Client: The surface my binder covers is a mostly helical patch where hydrophobic side chains lie among charged and polar ones. The target is a bifunctional (p)ppGpp synthetase/guanosine-3',5'-bis(diphosphate) 3'-pyrophosphohydrolase from Nitrososphaerota, possibly just one domain.

Target sequence: MATLDECEAYARFKEADIPFCMGVVFRLKSIGITHEQILCTAILAQTKSTFDELFERFGRDIAVMVTSITVDQTVPKARRELVYFEQLQQAPWEAVLVKLCEISANLKVIKESELTRNKRRKLLTQNIQLLKVLKKNISENQDKLLGLPKLLEGANETIAHFGRPPINFE

Starting 77-residue minibinder: MDLSDRELVRAFLSSRPSSPDGRGYARELKRRLTNPEAQDRVVRYAKEEGDRSLLYYVAFMLRNRAIRRELLRLAAA

Backbone model:
Amino acid sequence: MATLDECEAYARFKEADIPFCMGVVFRLKSIGITHEQILCTAILAQTKSTFDELFERFGRDIAVMVTSITVDQTVPKARRELVYFEQLQQAPWEAVLVKLCEISANLKVIKESELTRNKRRKLLTQNIQLLKVLKKNISENQDKLLGLPKLLEGANETIAHFGRPPINFE
Amino acid sequence: MDLSDRELVRAFLSSRPSSPDGRGYARELKRRLTNPEAQDRVVRYAKEEGDRSLLYYVAFMLRNRAIRRELLRLAAA
Repeated sequence: MATLDECEAYARFKEADIPFCMGVVFRLKSIGITHEQILCTAILAQTKSTFDELFERFGRDIAVMVTSITVDQTVPKARRELVYFEQLQQAPWEAVLVKLCEISANLKVIKESELTRNKRRKLLTQNIQLLKVLKKNISENQDKLLGLPKLLEGANETIAHFGRPPINFE
Repeated sequence: MDLSDRELVRAFLSSRPSSPDGRGYARELKRRLTNPEAQDRVVRYAKEEGDRSLLYYVAFMLRNRAIRRELLRLAAA
């Protein structure tokens, strides 16, 4: 039922970063994802919408996928990161693909933008941590999608470019 | 809706998620999860069925984080 056009219009209403959303969609397509609900998840994940809002507008599958990969702001700050990482480790594979493409898009921004050295290092560290959180799921499922190894290789190229050890997804 | 909690879970599982019927069952399930006794039954039935979509859906509808974590682990297994 949901289309990319509908999801983009909703994301504009929610004042999401549309260029970033479409960059994630582009990356999903580049690794072979054509399923529109997965592509819509990439857009809707940037809208700061609640599970209930997503369910009512776009259905249960989209609501589950988006919620699986977004931070739950109702968790107290001190526990928020731990709860988020645990949730990511349990996310369905299709949602993990969306998150991985978000990380890929973030790494491109980190490499190409004019960030201060401190901001760049902080953002790079955060995205490396996310890859490590997802490492087991990626390792178990990477054979399922032929385009994924090249995307992972690109992520490690950026990591190495900034002097950080690459991540072994074997 | 006249379905028992178990009948509702099974109707949810047998319906297409995006169909009018499938969305109706999902919405009714959400409504019943606000009742503690119905919540306990639905959680039990979701574990018995073992269906990934049901487990994720019920987990994210619940406010109890311990039960949510348990259901998410089962869904991911």

Consultant: Every structure and binding effect here is computed, not measured. Each mutant carries a binder replacement and is compared with the parent sequence, the best design so far.

Client: Would F to N at position 60 hurt how this binder sticks to the target?

Consultant: Yes, it's predicted to hurt badly. Binder F60, on helix 4, rests against target F51, V64, T67 and S68. The mutant has no reliable placement, probably because a small polar amide cannot fill the ring's space.

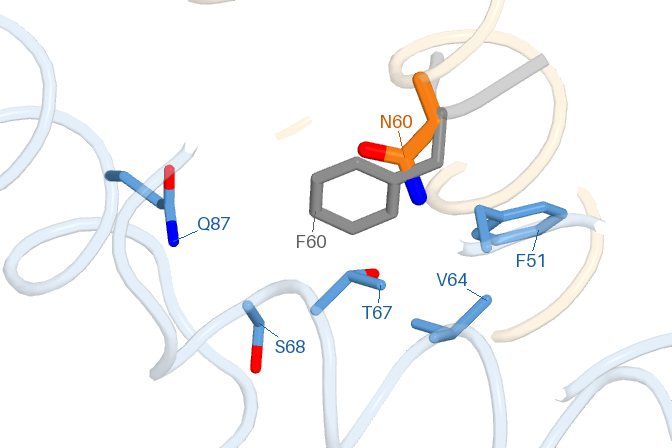
F to N at position 60, with the old side chain gray, the new one orange, and target residues including F51 and V64 blue. Here and below, any dashes link polar atoms that lie close in one sampled model; the text follows the consensus of the predictions, so the two can differ.

Client: Characterise the effect of Y to W at position 56.

Consultant: Unfavourable: predicted binding suffers greatly. Binder Y56 touches target V64 and P92 and hydrogen-bonds to the backbone of target Q90. Tryptophan leaves the binding mode uncertain; it lacks the hydroxyl and may be too bulky.

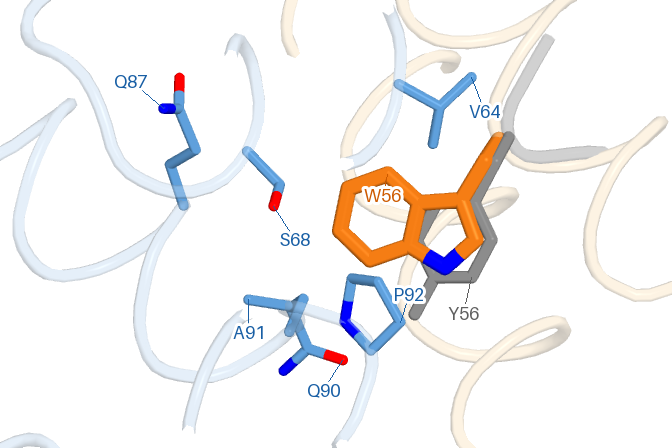
Y to W at position 56, with target V64, Q90 and P92.

Client: Say whether F to E at position 60 raises binding.

Consultant: It doesn't; modelled binding drops sharply, and no convincing complex emerges. Glutamate would put a charge beside target F51 and V64. Like asparagine, it suggests this spot needs a hydrophobic group.

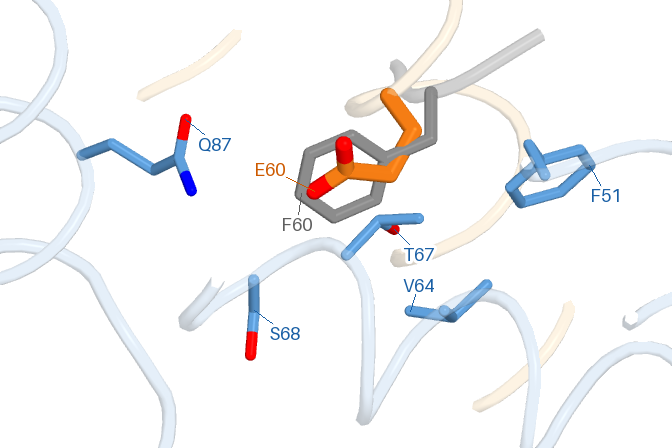
F to E at position 60, with target F51, V64, T67 and S68.

Client: Would S to N at position 18 hurt binding?

Consultant: No, it should help, actually. Binder S18, in a loop, has no lasting target contact, whereas the longer asparagine hydrogen-bonds to the backbone of target R60, plausibly anchoring the loop. This becomes the parent sequence.

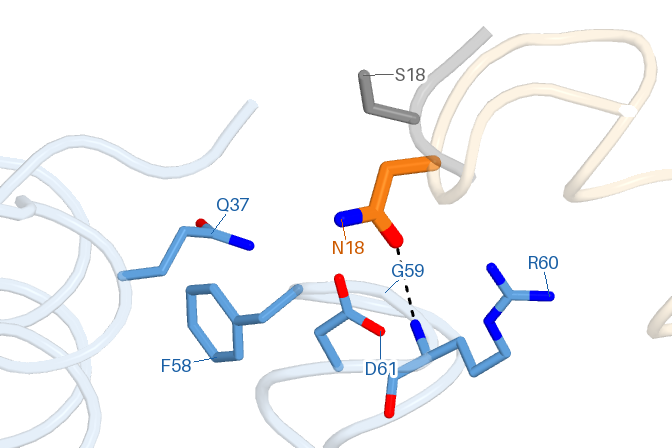
S to N at position 18, with target G59, R60 and D61.

Client: How would you characterise K to M at position 30?

Consultant: Favourable: computed binding improves, so it carries forward. On helix 2, binder K30 gives up a salt bridge with target D52, and methionine settles against target F55. That nonpolar contact seems to outweigh both the bridge and binder N18's hydrogen bond, which also disappears.

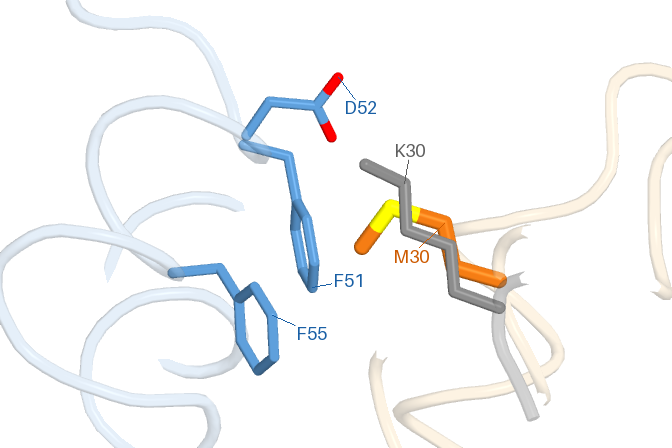
K to M at position 30, with target F51, D52 and F55.

Client: Does S to Y at position 53 raise binding?

Consultant: It doesn't; it's predicted to lower it. Binder S53 only grazes target R60 and D61, while tyrosine lies against target D61, V64, M65 and P92. Binder R52 also gains a salt bridge to target E94, and binder F12's backbone a hydrogen bond to target R60. These added contacts don't explain the decline.

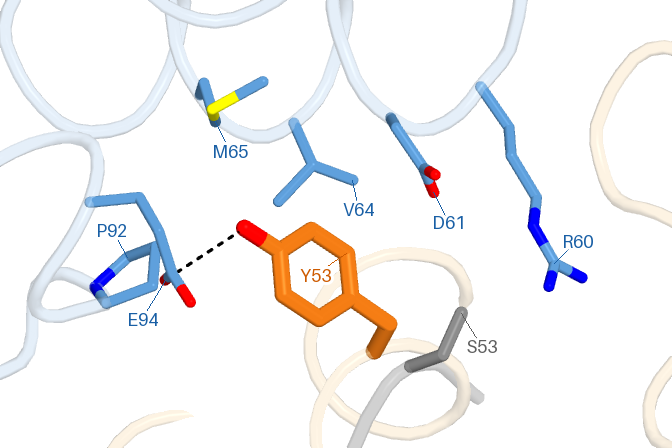
S to Y at position 53, with target D61, V64, M65 and P92.

Client: Would R to M at position 23 weaken the binder's hold?

Consultant: No, it's expected to help, and it joins the parent sequence. Binder R23, on helix 2, skims target residues F55 through G59. Methionine nestles against target F55 and G59, and binder N18 regains its hydrogen bond. A nonpolar chain probably suits that aromatic surface better.

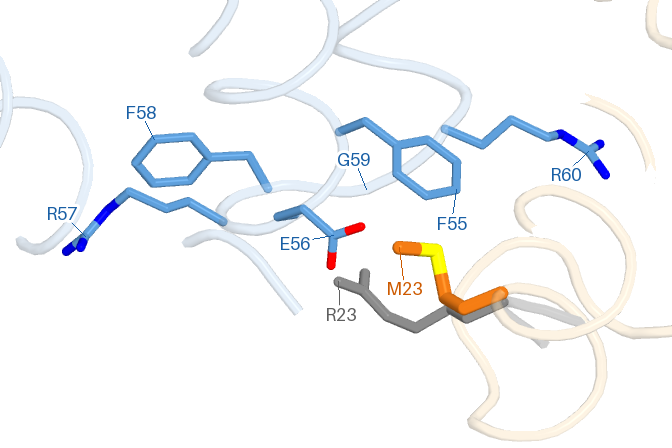
R to M at position 23, with target F55 and G59.

Client: Characterise what L to V at position 72 does.

Consultant: Unfavourable: modelled binding suffers heavily. Binder L72, on helix 5, leans on target Q90, and the mutant cannot be placed with confidence. Valine is shorter and less suited to helices, and either could matter.

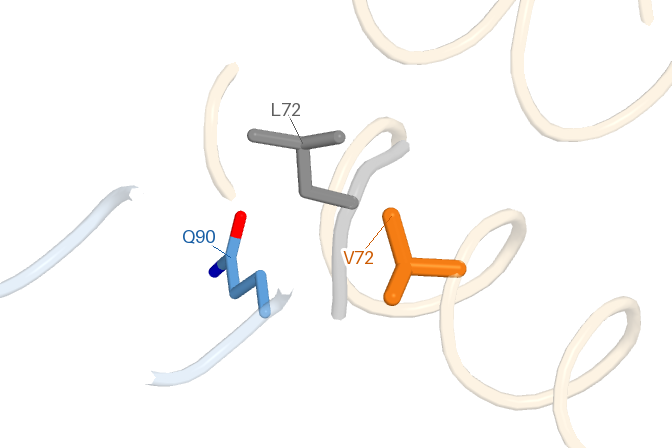
L to V at position 72, with target Q90.

Client: Say whether N to Q at position 18 strengthens binding.

Consultant: It doesn't; predicted binding falls. Glutamine keeps the hydrogen bond to target R60's backbone and adds contact with target G59, so the contacts offer no clear cause. Binder N18 stays.

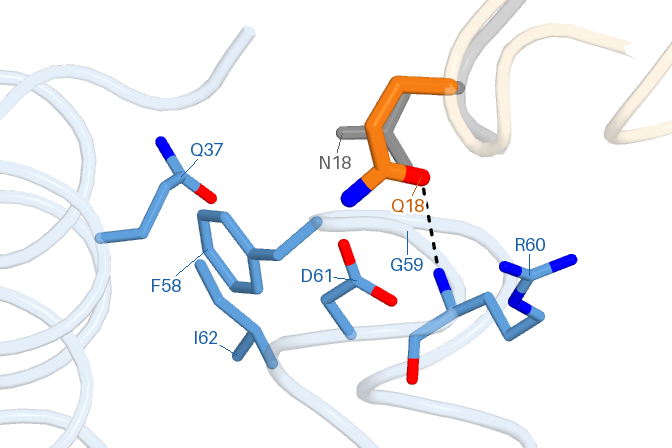
N to Q at position 18, with target G59 and R60.

Client: Would A to S at position 26 hurt?

Consultant: No, likely no real effect, so the parent sequence keeps alanine. Both residues touch target F55. Serine gains a hydrogen bond to target R60 while binder S53 loses one to that residue, perhaps an even trade.

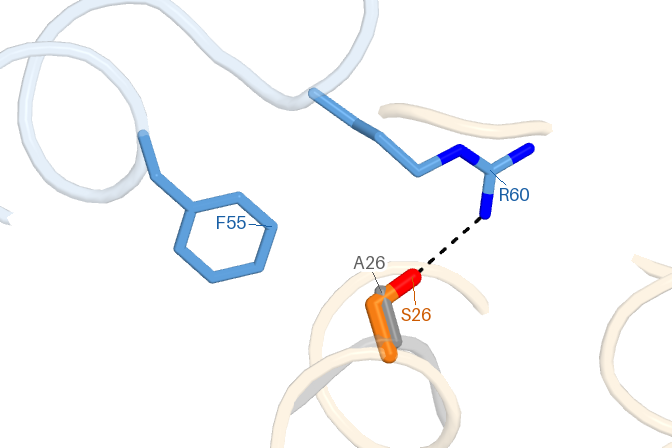
A to S at position 26, with target F55 and R60.

Client: What is the effect of Y to R at position 56?

Consultant: Strongly unfavourable in the predictions. Arginine retains the contacts with target V64, P92 and the Q90 backbone, but binder S53 loses its hydrogen bond to target R60, and binder F60 its contact with target Q87. Taken with tryptophan, this suggests tyrosine's particular shape and chemistry matter.

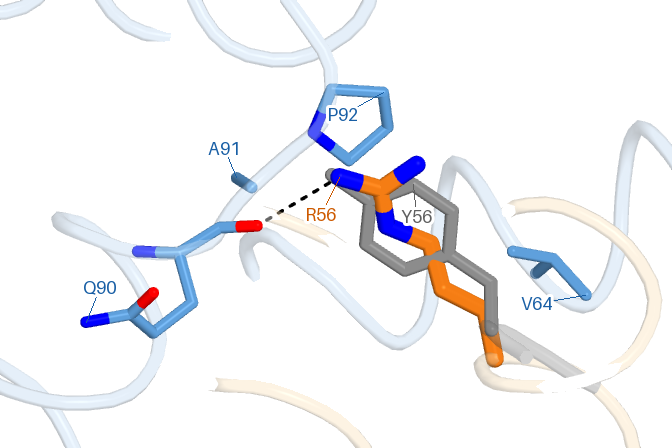
Y to R at position 56, with target V64, Q90 and P92.

Client: Does Y to D at position 57 raise binding?

Consultant: It doesn't; computed binding falls steeply. Binder Y57, on helix 4, sits against target F51, F55 and R60. Aspartate yields no dependable arrangement, presumably because a short, charged group cannot cover those aromatic rings.

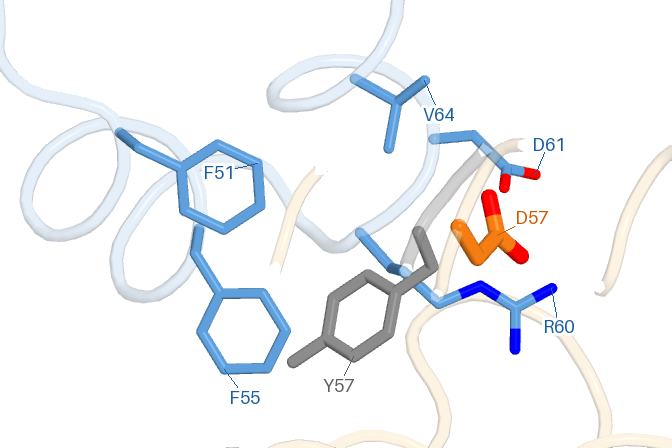
Y to D at position 57, laid onto the parent sequence's pose, with target F51, F55 and R60.

Client: Would R to N at position 68 hurt binding?

Consultant: Yes, it's predicted to hurt. Binder R68, on helix 5, forms a salt bridge with target D72. Asparagine, shorter and neutral, keeps no persistent contact, and binder R65 loses its hydrogen bond to target T74. Both losses may contribute.

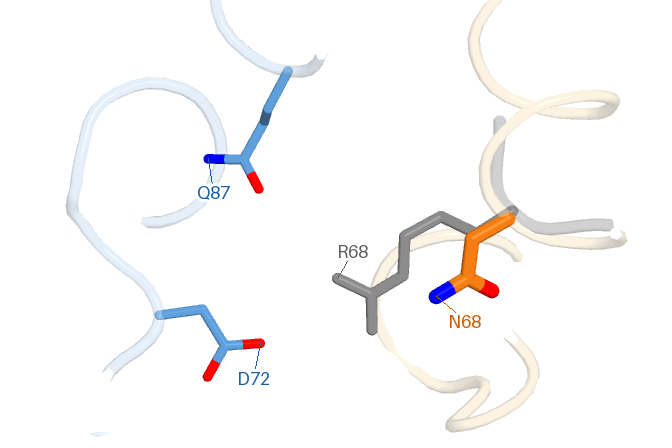
R to N at position 68, with target D72 and Q87.

Client: Characterise the effect of Y to F at position 57.

Consultant: Favourable: modelled binding improves, and this becomes the parent sequence. Either ring meets target F51, F55 and R60. Given the aspartate result, the site seems to want a ring, and the hydroxyl may be costly to bury.

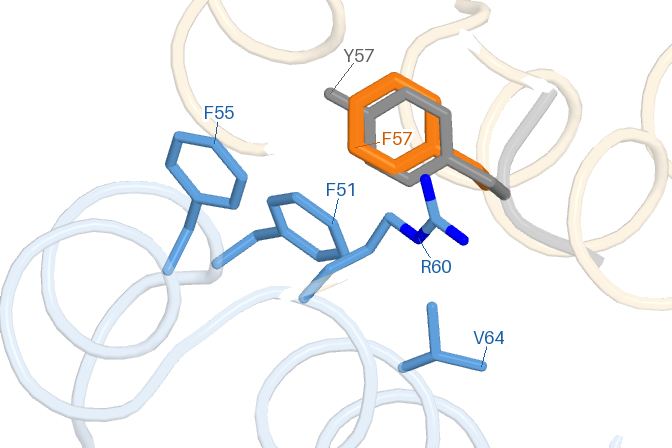
Y to F at position 57, with target F51, F55, R60 and V64.

Client: Say whether F to W at position 12 raises binding.

Consultant: It doesn't; predicted binding is about flat, so binder F12 stays on helix 1. Both rings rest on target R60. Binder N18 and S53 lose their hydrogen bonds to that residue, possibly cancelling any benefit from the larger ring.

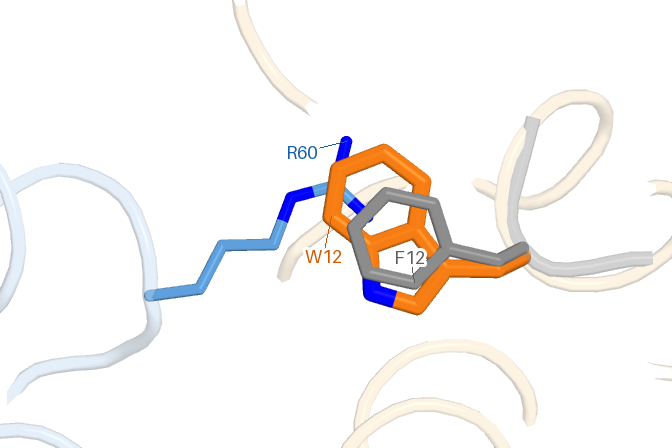
F to W at position 12, with target R60.

Client: Would M to S at position 61 hurt how the binder sticks?

Consultant: No, it's predicted to help, and it is kept. Binder M61, on helix 4, presses against target F51, which serine hardly reaches. Less contact doesn't itself explain a gain, though a smaller residue might relieve crowding.

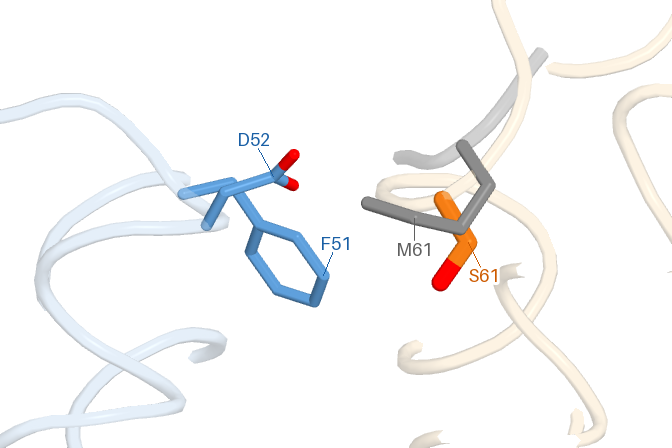
M to S at position 61, with target F51 and D52.

Client: Which design is best overall?

Consultant: The one combining S to N at position 18, R to M at position 23, K to M at position 30, Y to F at position 57 and M to S at position 61. It is predicted to bind far better than the start, with a confidently modelled interface.

Final sequence: MDLSDRELVRAFLSSRPNSPDGMGYARELMRRLTNPEAQDRVVRYAKEEGDRSLLYFVAFSLRNRAIRRELLRLAAA

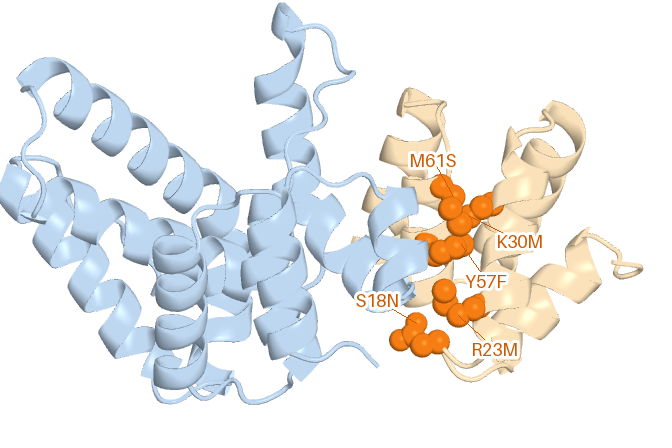
The final complex, with the target pale blue, the binder pale orange, and side chains that differ from the start as orange spheres.

Client: What does this target want from a binder?

Consultant: The predictions favour hydrophobic cover for target F51, F55 and V64, supplied by binder F57 and F60, with M23 and M30 alongside. They also favour binder Y56 and L72 against target Q90, and serine over methionine at binder position 61. Around that core, they prefer binder N18 reaching target R60's backbone and binder R68 pairing with target D72.

They argue against the polar or charged replacements tried at binder positions 57 and 60, tryptophan or arginine at 56, and shorter side chains at 68 and 72. Extra size is no shortcut: it brings no predicted gain at binder positions 12 and 26, and at 18 and 53 it lowers computed binding despite adding contacts.